# A nanobody against a phage baseplate upper protein

The target is a phage baseplate upper protein from Burkholderiales, possibly a single domain of it.

Target sequence: MAAIKIYRGDTWQRAWIIKDGAGNPVDLTGAAARLHVRDADGVKVMEASTADGRLTLQSAAGRIDLVMPASATAVAPASYRFDIEVTYPSGVRITYEQATLLVMEDMSRD

Starting nanobody, numbered sequentially along the chain: EVQLVESGGGVVQPGGSLRLSCVASRITDSLYMMAWYRQTPGNQRDWLATIIINGKTYYADSVKGRFTVSRDNAKNTVYLQMNSLRPEDTALYYCRDNFDGYWGQGTLVTVSS

Computed backbone of the complex, before any changes:
């Protein structure tokens, strides 16, 4: 389980490349994506999606790019869980990523 | 939350055309990814076509070239233009918000001579 670390109130940028069992990028043509960040009680504290523009897809490359704005990352310093869910035009829905997000206090920016 | 209501179904001869409409109301969502499905008795719902908020469209192979999905965002309405209809197109047709998972109640299309 890989942990991603950010400082609260910083823009969070990251990319994921989704690959199939043969190691080839998955074709994300026409797909939609959603990322939810949840605390230990399962309460959603951040979200991003292709609908709100915080996620974008490089479909032929199987790539999902995140830009979570600083206002959205201004949450309590804590360990959070997130997942990435993709919905294809056919309605097929797959969760590709589940990981830990550690939000740290940024004392230099208060 | 969204409520989806389909209309435009009916009885048509083989080779004919119909246009289905799906009107969305009680909108708290963007209607980002809207789709059409159909269902025959005893079978699962089959995906037919999807239209994204930016206007891009995707089709199942079985209807490509015969069916056209479109949208009018000012009216919160999605359409399915069905041409060259065949008896095997007889089904209950559903509109769905594929991103948020809401279904309409369906409209019946019957293709018979």

All structures and binding effects described here come from computation, not measurement.

## Around the target's P89 and A32

The first design changes N98 in the binder's CDR3 to leucine, and the N98L variant is predicted to bind about the same as the starting nanobody. Asparagine hydrogen-bonds to the backbone of target P89, whereas leucine rests against target P89 and G91. Both keep a backbone hydrogen bond to target R93.

Elsewhere, binder Y32 gains a hydrogen bond to target T50, and binder F99 a backbone bond to target R34. Binder M33 shifts from target A31 to P89, and binder Y37 loses its bond to target S90. These gains and losses appear to cancel, and the starting nanobody remains the incumbent, the best design so far.

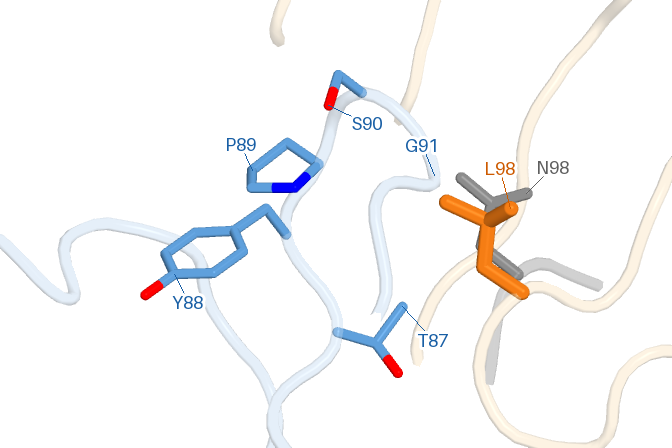
N98L beside target P89, S90 and G91, with the old side chain in gray, the new one in orange and target residues in blue. The close-ups each come from a single predicted structure, whose polar contacts are dashed; only those that persist from model to model count as bonds in the text.

The predicted outcome of T50Y, in the binder's CDR2, is a loss of binding. Threonine lies against target P89 and hydrogen-bonds to its backbone. The tyrosine variant cannot be placed reliably on the target, perhaps because the ring is too large for the space that threonine fills.

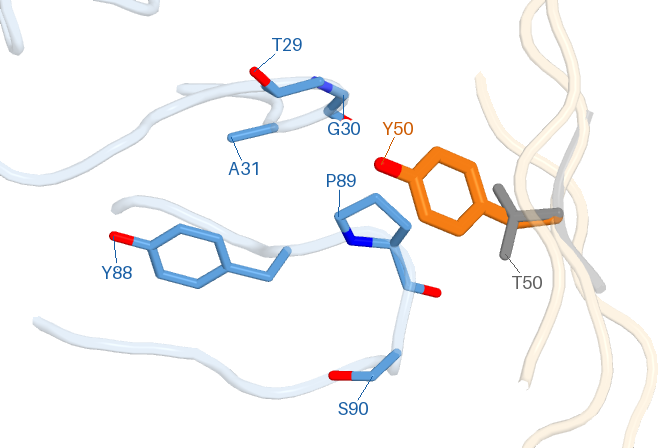
T50Y laid onto the earlier design's pose, near target G30, Y88 and P89.

With M33K, in the binder's CDR1, the modelled complex seems more loosely bound. Methionine touches target A31 and A32, while the lysine variant has no dependable binding position. Lysine is similarly long and flexible, but two alanines probably offer little to compensate its charge.

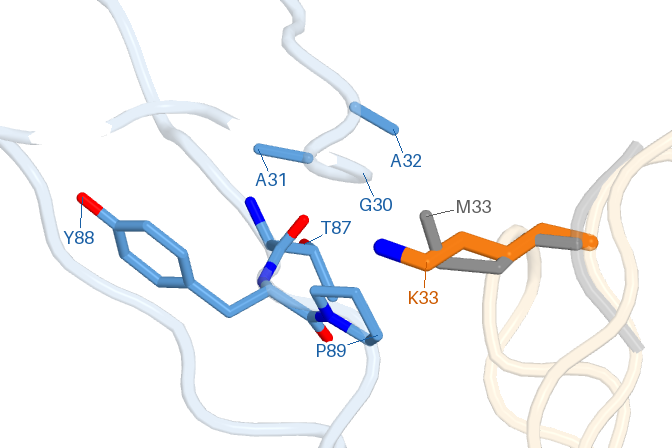
M33K superimposed on the earlier design's pose, near target A31, A32 and P89.

## The target loops at A51 and G30

Against the incumbent, the S30A variant loses on predicted affinity. This serine in the binder's CDR1 only grazes target A51, and the model leaves the alanine variant's placement uncertain. So slight a contact does not explain the loss.

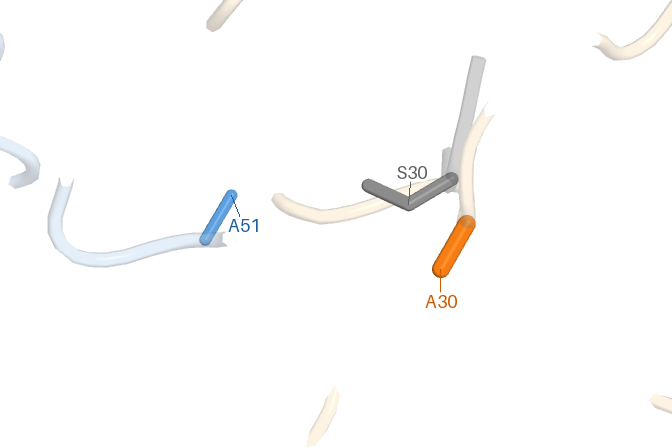
S30A next to target A51.

The next design carries Y58E in the binder's CDR2 and is expected to bind more weakly than the incumbent. The tyrosine lies against target G30 and P89, and no trustworthy arrangement emerges with glutamate. Glycine and proline make good resting surfaces for an aromatic ring, which a smaller, charged side chain is unlikely to replace.

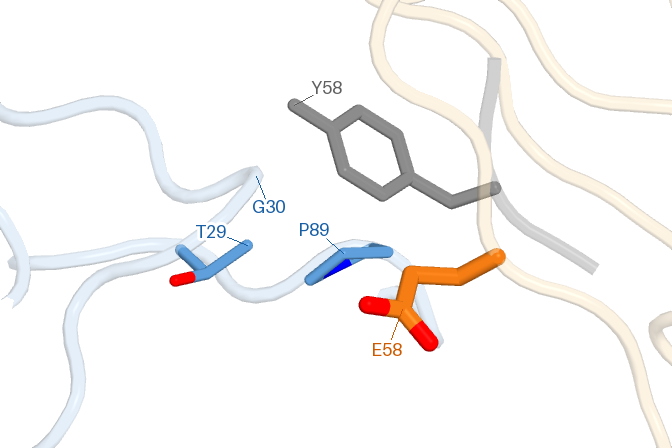
Y58E with target T29, G30 and P89.

## CDR3 and CDR1 over the target's strands

The computed outcome of F99D, in the binder's CDR3, is a loss of binding. Phenylalanine spans target A32, A33, R34 and S49, and makes a backbone hydrogen bond to target R93. The aspartate variant finds no well-defined position, which suggests that covering this patch matters more than offering a charge to the nearby arginines.

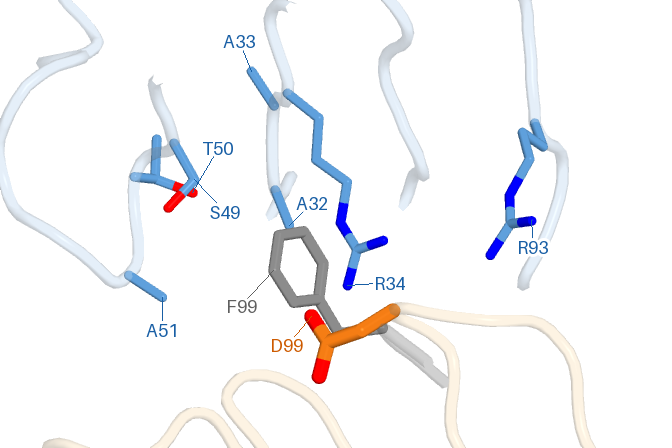
F99D among target A32, A33, R34, S49 and R93.

With N98E in the binder, the predicted complex seems more loosely bound. The asparagine's bonds to target P89 and R93 give way to an unresolved binding geometry. Since leucine is tolerated here, the likelier difficulty is the negative charge, which would sit close to the backbone carbonyl of target P89.

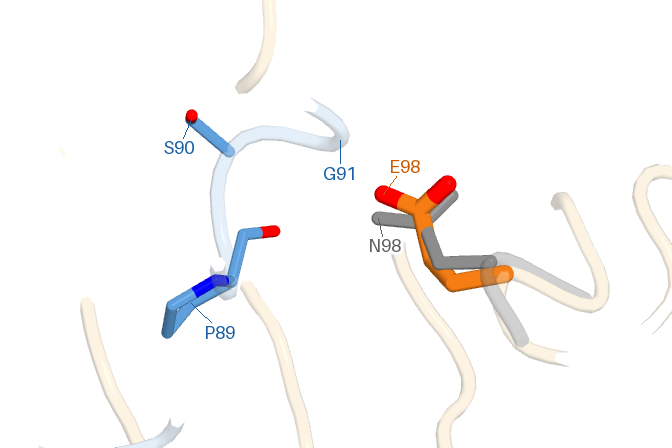
N98E overlaid on the earlier design's pose, beside target P89, S90 and G91.

Set against the incumbent, the Y32Q variant loses on computed affinity. This tyrosine in the binder's CDR1 covers target A32, T50 and A51, but the glutamine variant's contacts cannot be assigned with confidence. Glutamine can still form hydrogen bonds, so what it lacks may be the ring's broad, rigid face.

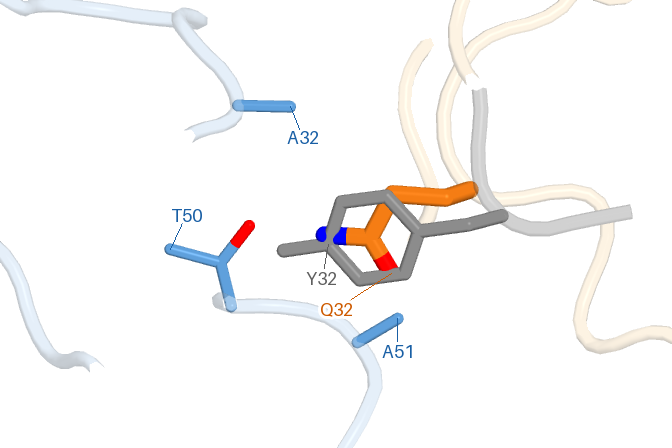
Y32Q facing target A32, T50 and A51.

## Target R93 and the backbone from G30 to A32

With G101D in CDR3, the binder is predicted to bind far more tightly than the incumbent. Glycine has no lasting contact with the target, whereas aspartate forms a salt bridge with target R93. Binder F99 also gains a backbone hydrogen bond to target R34. That bond appears with N98L too, without a net benefit, so the new charge pair is the more plausible cause. G101D is carried forward in the new incumbent.

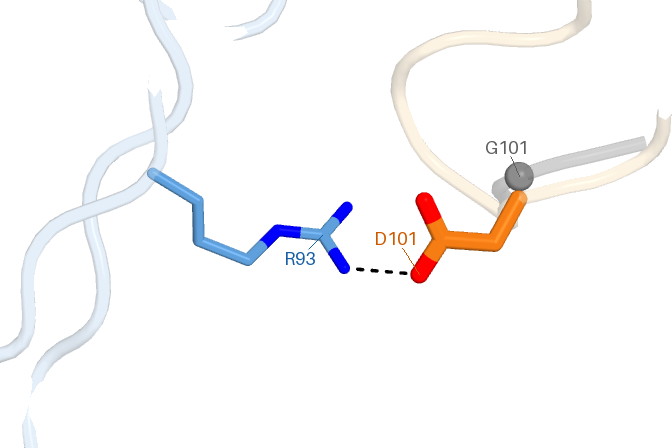
G101D beside target R93.

The modelled outcome of I52Y, in the binder's CDR2, is a gain in binding. Isoleucine scarcely reaches target G30. Tyrosine settles against target G30 and A32 and hydrogen-bonds to the backbone of target G30, A31 and A32. Such small residues leave their main chain accessible, which probably suits a ring tipped with a hydroxyl.

In exchange, binder Y32 loses contact with target A32, and binder M33 with target A31 and A32. The incumbent now carries I52Y and G101D.

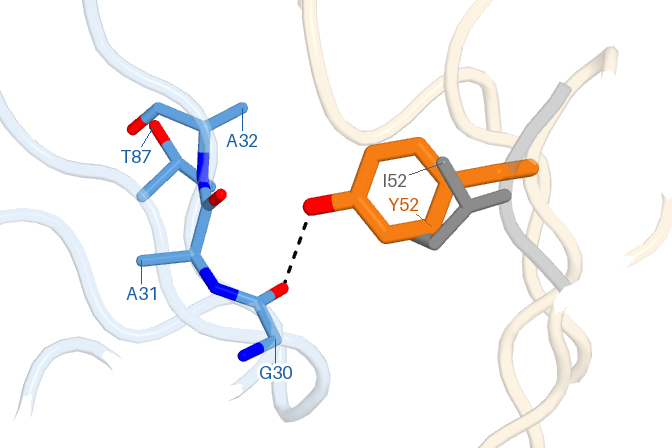
I52Y along target G30, A31 and A32.

With D101W in the binder, the computed complex seems far more loosely bound. The salt bridge to target R93 is gone, and the model cannot settle on a placement for the variant. Tryptophan can in principle stack on arginine, but here it appears to be no substitute for a carboxylate.

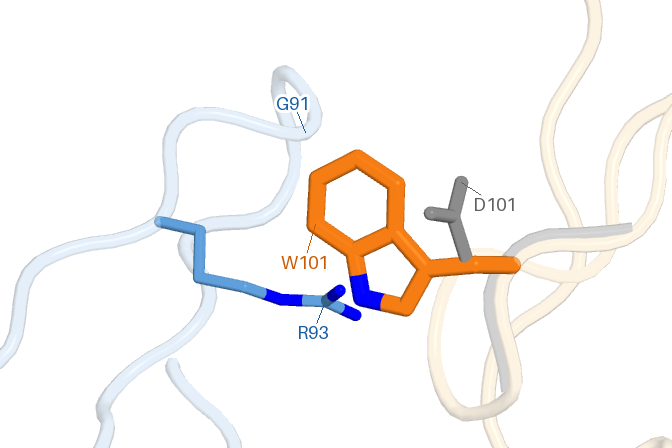
D101W laid onto the earlier design's pose, near target G91 and R93.

## CDR1 at the target's T50 and A51

Against the incumbent, the Y32I variant loses heavily on predicted affinity. Binder Y32 now lies against target T50 and A51 and hydrogen-bonds to that threonine, while the isoleucine variant yields no reliable complex. A short, branched side chain cannot supply the hydrogen bond and probably fits the loop less well than a flat ring.

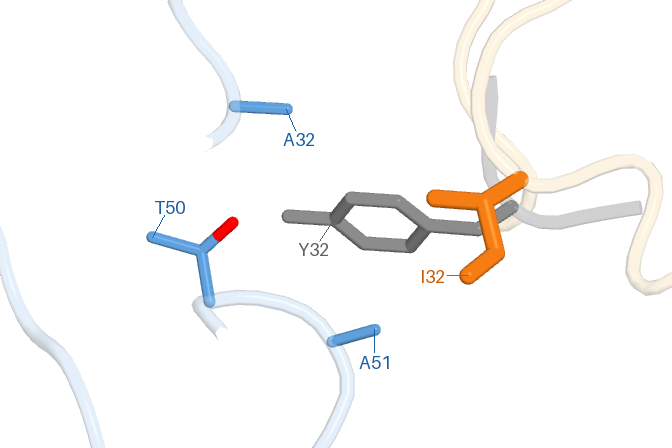
Y32I with target A32, T50 and A51.

Another design at this binder position, Y32M, is expected to bind far more weakly than the incumbent. Methionine reaches target A32, T50 and A51, but the hydrogen bond is lost. Binder Y52 also loses its packing and hydrogen bond with target A32, and binder F99 its contact with target A51. The tyrosine may therefore help to seat the other aromatic side chains as well as making its own contacts.

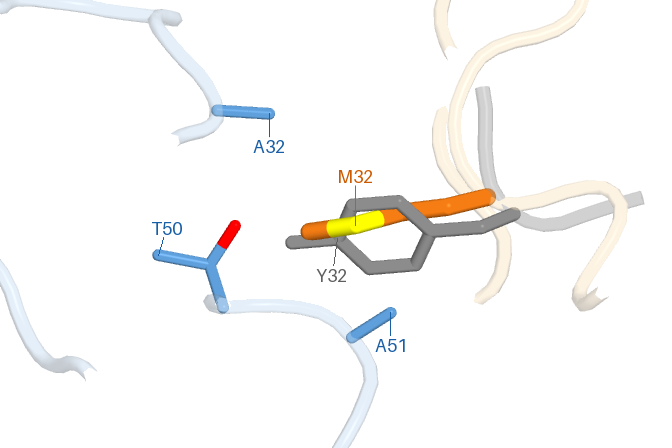
Y32M near target A32, T50 and A51.

## CDR3 and the target's two arginines

The predicted outcome of F99E in the binder is a large loss of binding. Glutamate keeps the backbone hydrogen bonds to target R34 and R93 and still leans on the former, but gives up the ring's contacts with target A32, A33, S49 and A51. Binder Y32 also loses its bond to target T50. As with aspartate, an acid seems unable to make up for the uncovered surface.

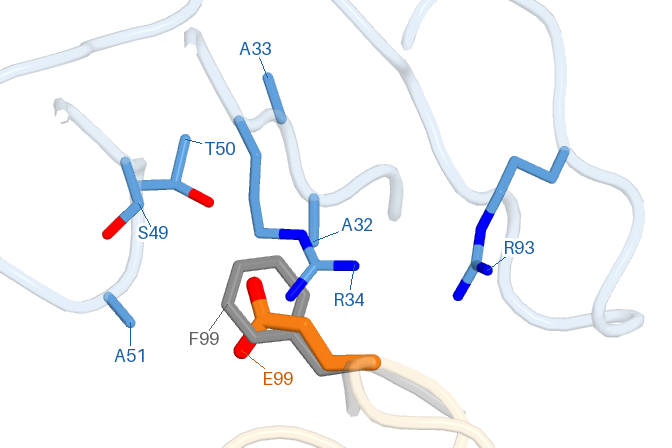
F99E among target A32, R34, S49, A51 and R93.

With D101Y in the binder, the modelled complex seems much more loosely bound. Tyrosine lies against target R93 and hydrogen-bonds to target T87, in place of the salt bridge. Binder N98 and F99 both lose their backbone bonds to target R93, and the phenylalanine parts from target A33. A bulky ring here appears to cost both the charge pair and the alignment of the neighbouring CDR3 backbone.

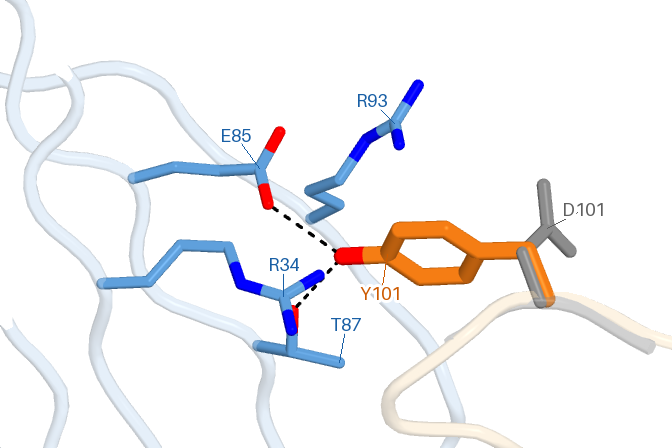
D101Y with target R34, E85, T87 and R93.

Compared with the incumbent, the D100G variant loses by a wide margin on computed affinity. Binder D100 forms a salt bridge with target R34, whereas glycine merely brushes target R34 and R93. The missing charge pair is the simplest explanation, although glycine may also make the loop more flexible.

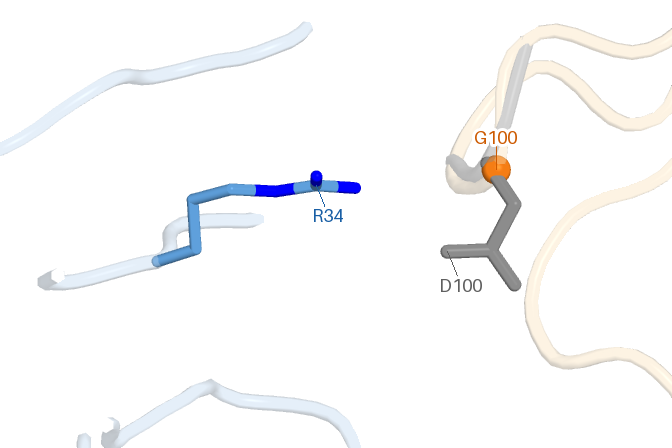
D100G beside target R34.

The design with N98D is predicted to bind far more weakly than the incumbent. This binder residue keeps its backbone bond to target R93 but loses the hydrogen bond to the backbone of target P89. Leucine gives up the same bond at no real cost, though in an earlier incumbent and with packing in return. Aspartate, like glutamate, probably suffers from bringing a negative charge toward a carbonyl oxygen to which it cannot donate a hydrogen bond.

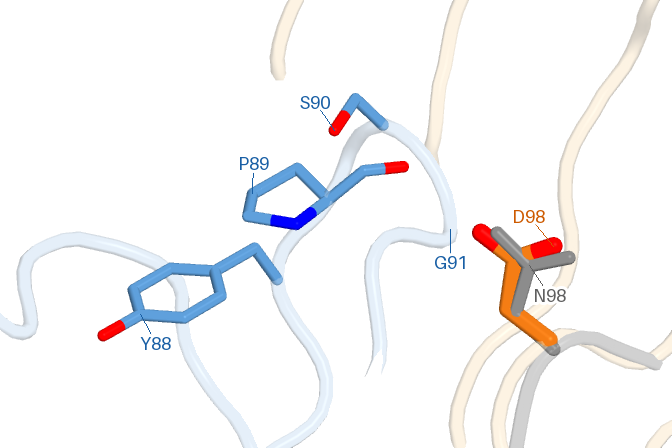
N98D next to target Y88, P89, S90 and G91.

The computed outcome of F99W in the binder is a gain in binding. Like phenylalanine, tryptophan covers target A32, A33, R34, S49 and A51, with backbone bonds to target R34 and R93. Binder Y32 regains target A32 and binder M33 meets target P89, while binder Y52 loses its bond to target A31. The larger ring may fill the same patch more completely, although the unchanged set of partners does not establish this. F99W joins I52Y and G101D in the incumbent.

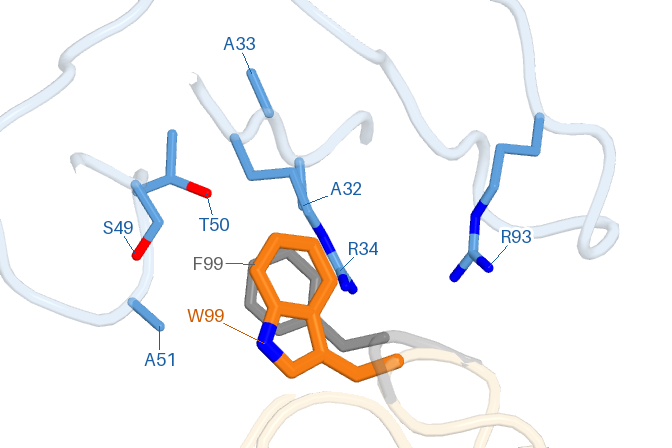
F99W among target A32, A33, R34, S49, A51 and R93.

## CDR1 on the patch shared with CDR3

With Y32M, now made in the binder carrying W99, the predicted complex seems far more loosely bound. Tyrosine touches target A32, T50 and A51 and hydrogen-bonds to the threonine, while methionine keeps only target A51. Binder Y52 loses its bond to target A32, and binder W99 its contact with target A33. The larger CDR3 ring apparently does not relieve the need for tyrosine, and the incumbent stands.

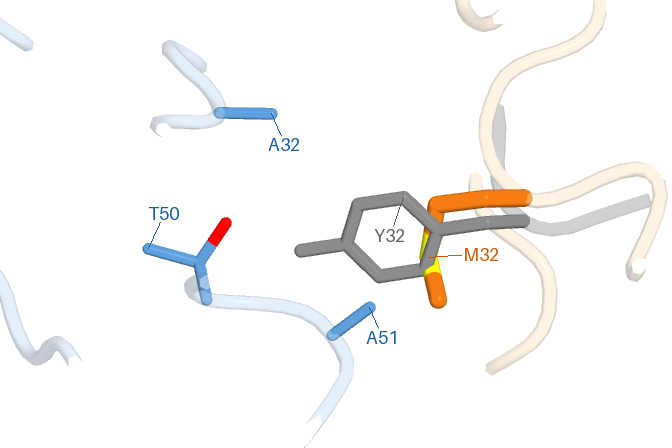
Y32M facing target A32, T50 and A51.

## The whole interface

The best design combines I52Y, F99W and G101D. Its interface is modelled with confidence, and it is predicted to bind far more tightly than the starting nanobody.

Final sequence: EVQLVESGGGVVQPGGSLRLSCVASRITDSLYMMAWYRQTPGNQRDWLATIYINGKTYYADSVKGRFTVSRDNAKNTVYLQMNSLRPEDTALYYCRDNWDDYWGQGTLVTVSS

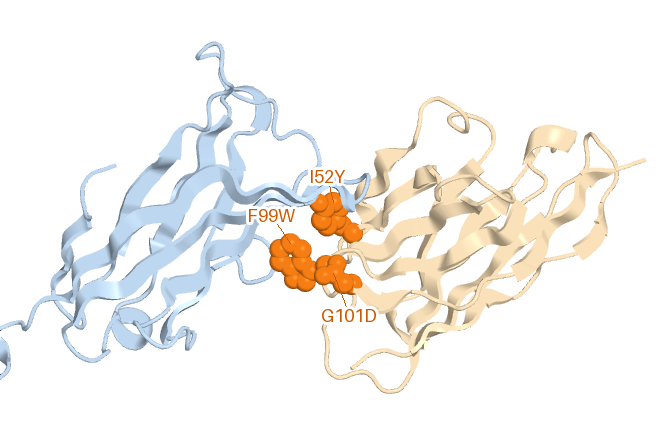
The final complex, with the target in pale blue, the binder in pale orange and the side chains changed by I52Y, F99W and G101D as orange spheres.

The predictions favor aromatic side chains over the target's small residues, from G30 to A33 and from S49 to A51. Binder position 99 does best with tryptophan, and position 52 with a tyrosine that reaches the target backbone. At binder position 32, tyrosine outperforms glutamine, isoleucine and methionine.

They also favor precisely placed negative charge. Binder D101 pairs with target R93 and brings the largest predicted gain. Binder D100 is much preferred to glycine, although its earlier salt bridge to target R34 is not among the final design's contacts. Acids at the adjacent binder positions 98 and 99 are disfavored, as are aromatic rings at 101.

Around target P89 and S90, the predictions favor uncharged partners: methionine at binder position 33, a compact threonine at 50, tyrosine at 58, and asparagine or leucine at 98. The binder's framework residues Y37 and W47, left unchanged throughout, hydrogen-bond to the backbone of the same loop. Binder S30 is preferred to alanine for reasons the contacts do not reveal. Overall, the modelled interface favors keeping its aromatic cover, pointing aspartates at the arginines, and avoiding charge or crowding beside target P89.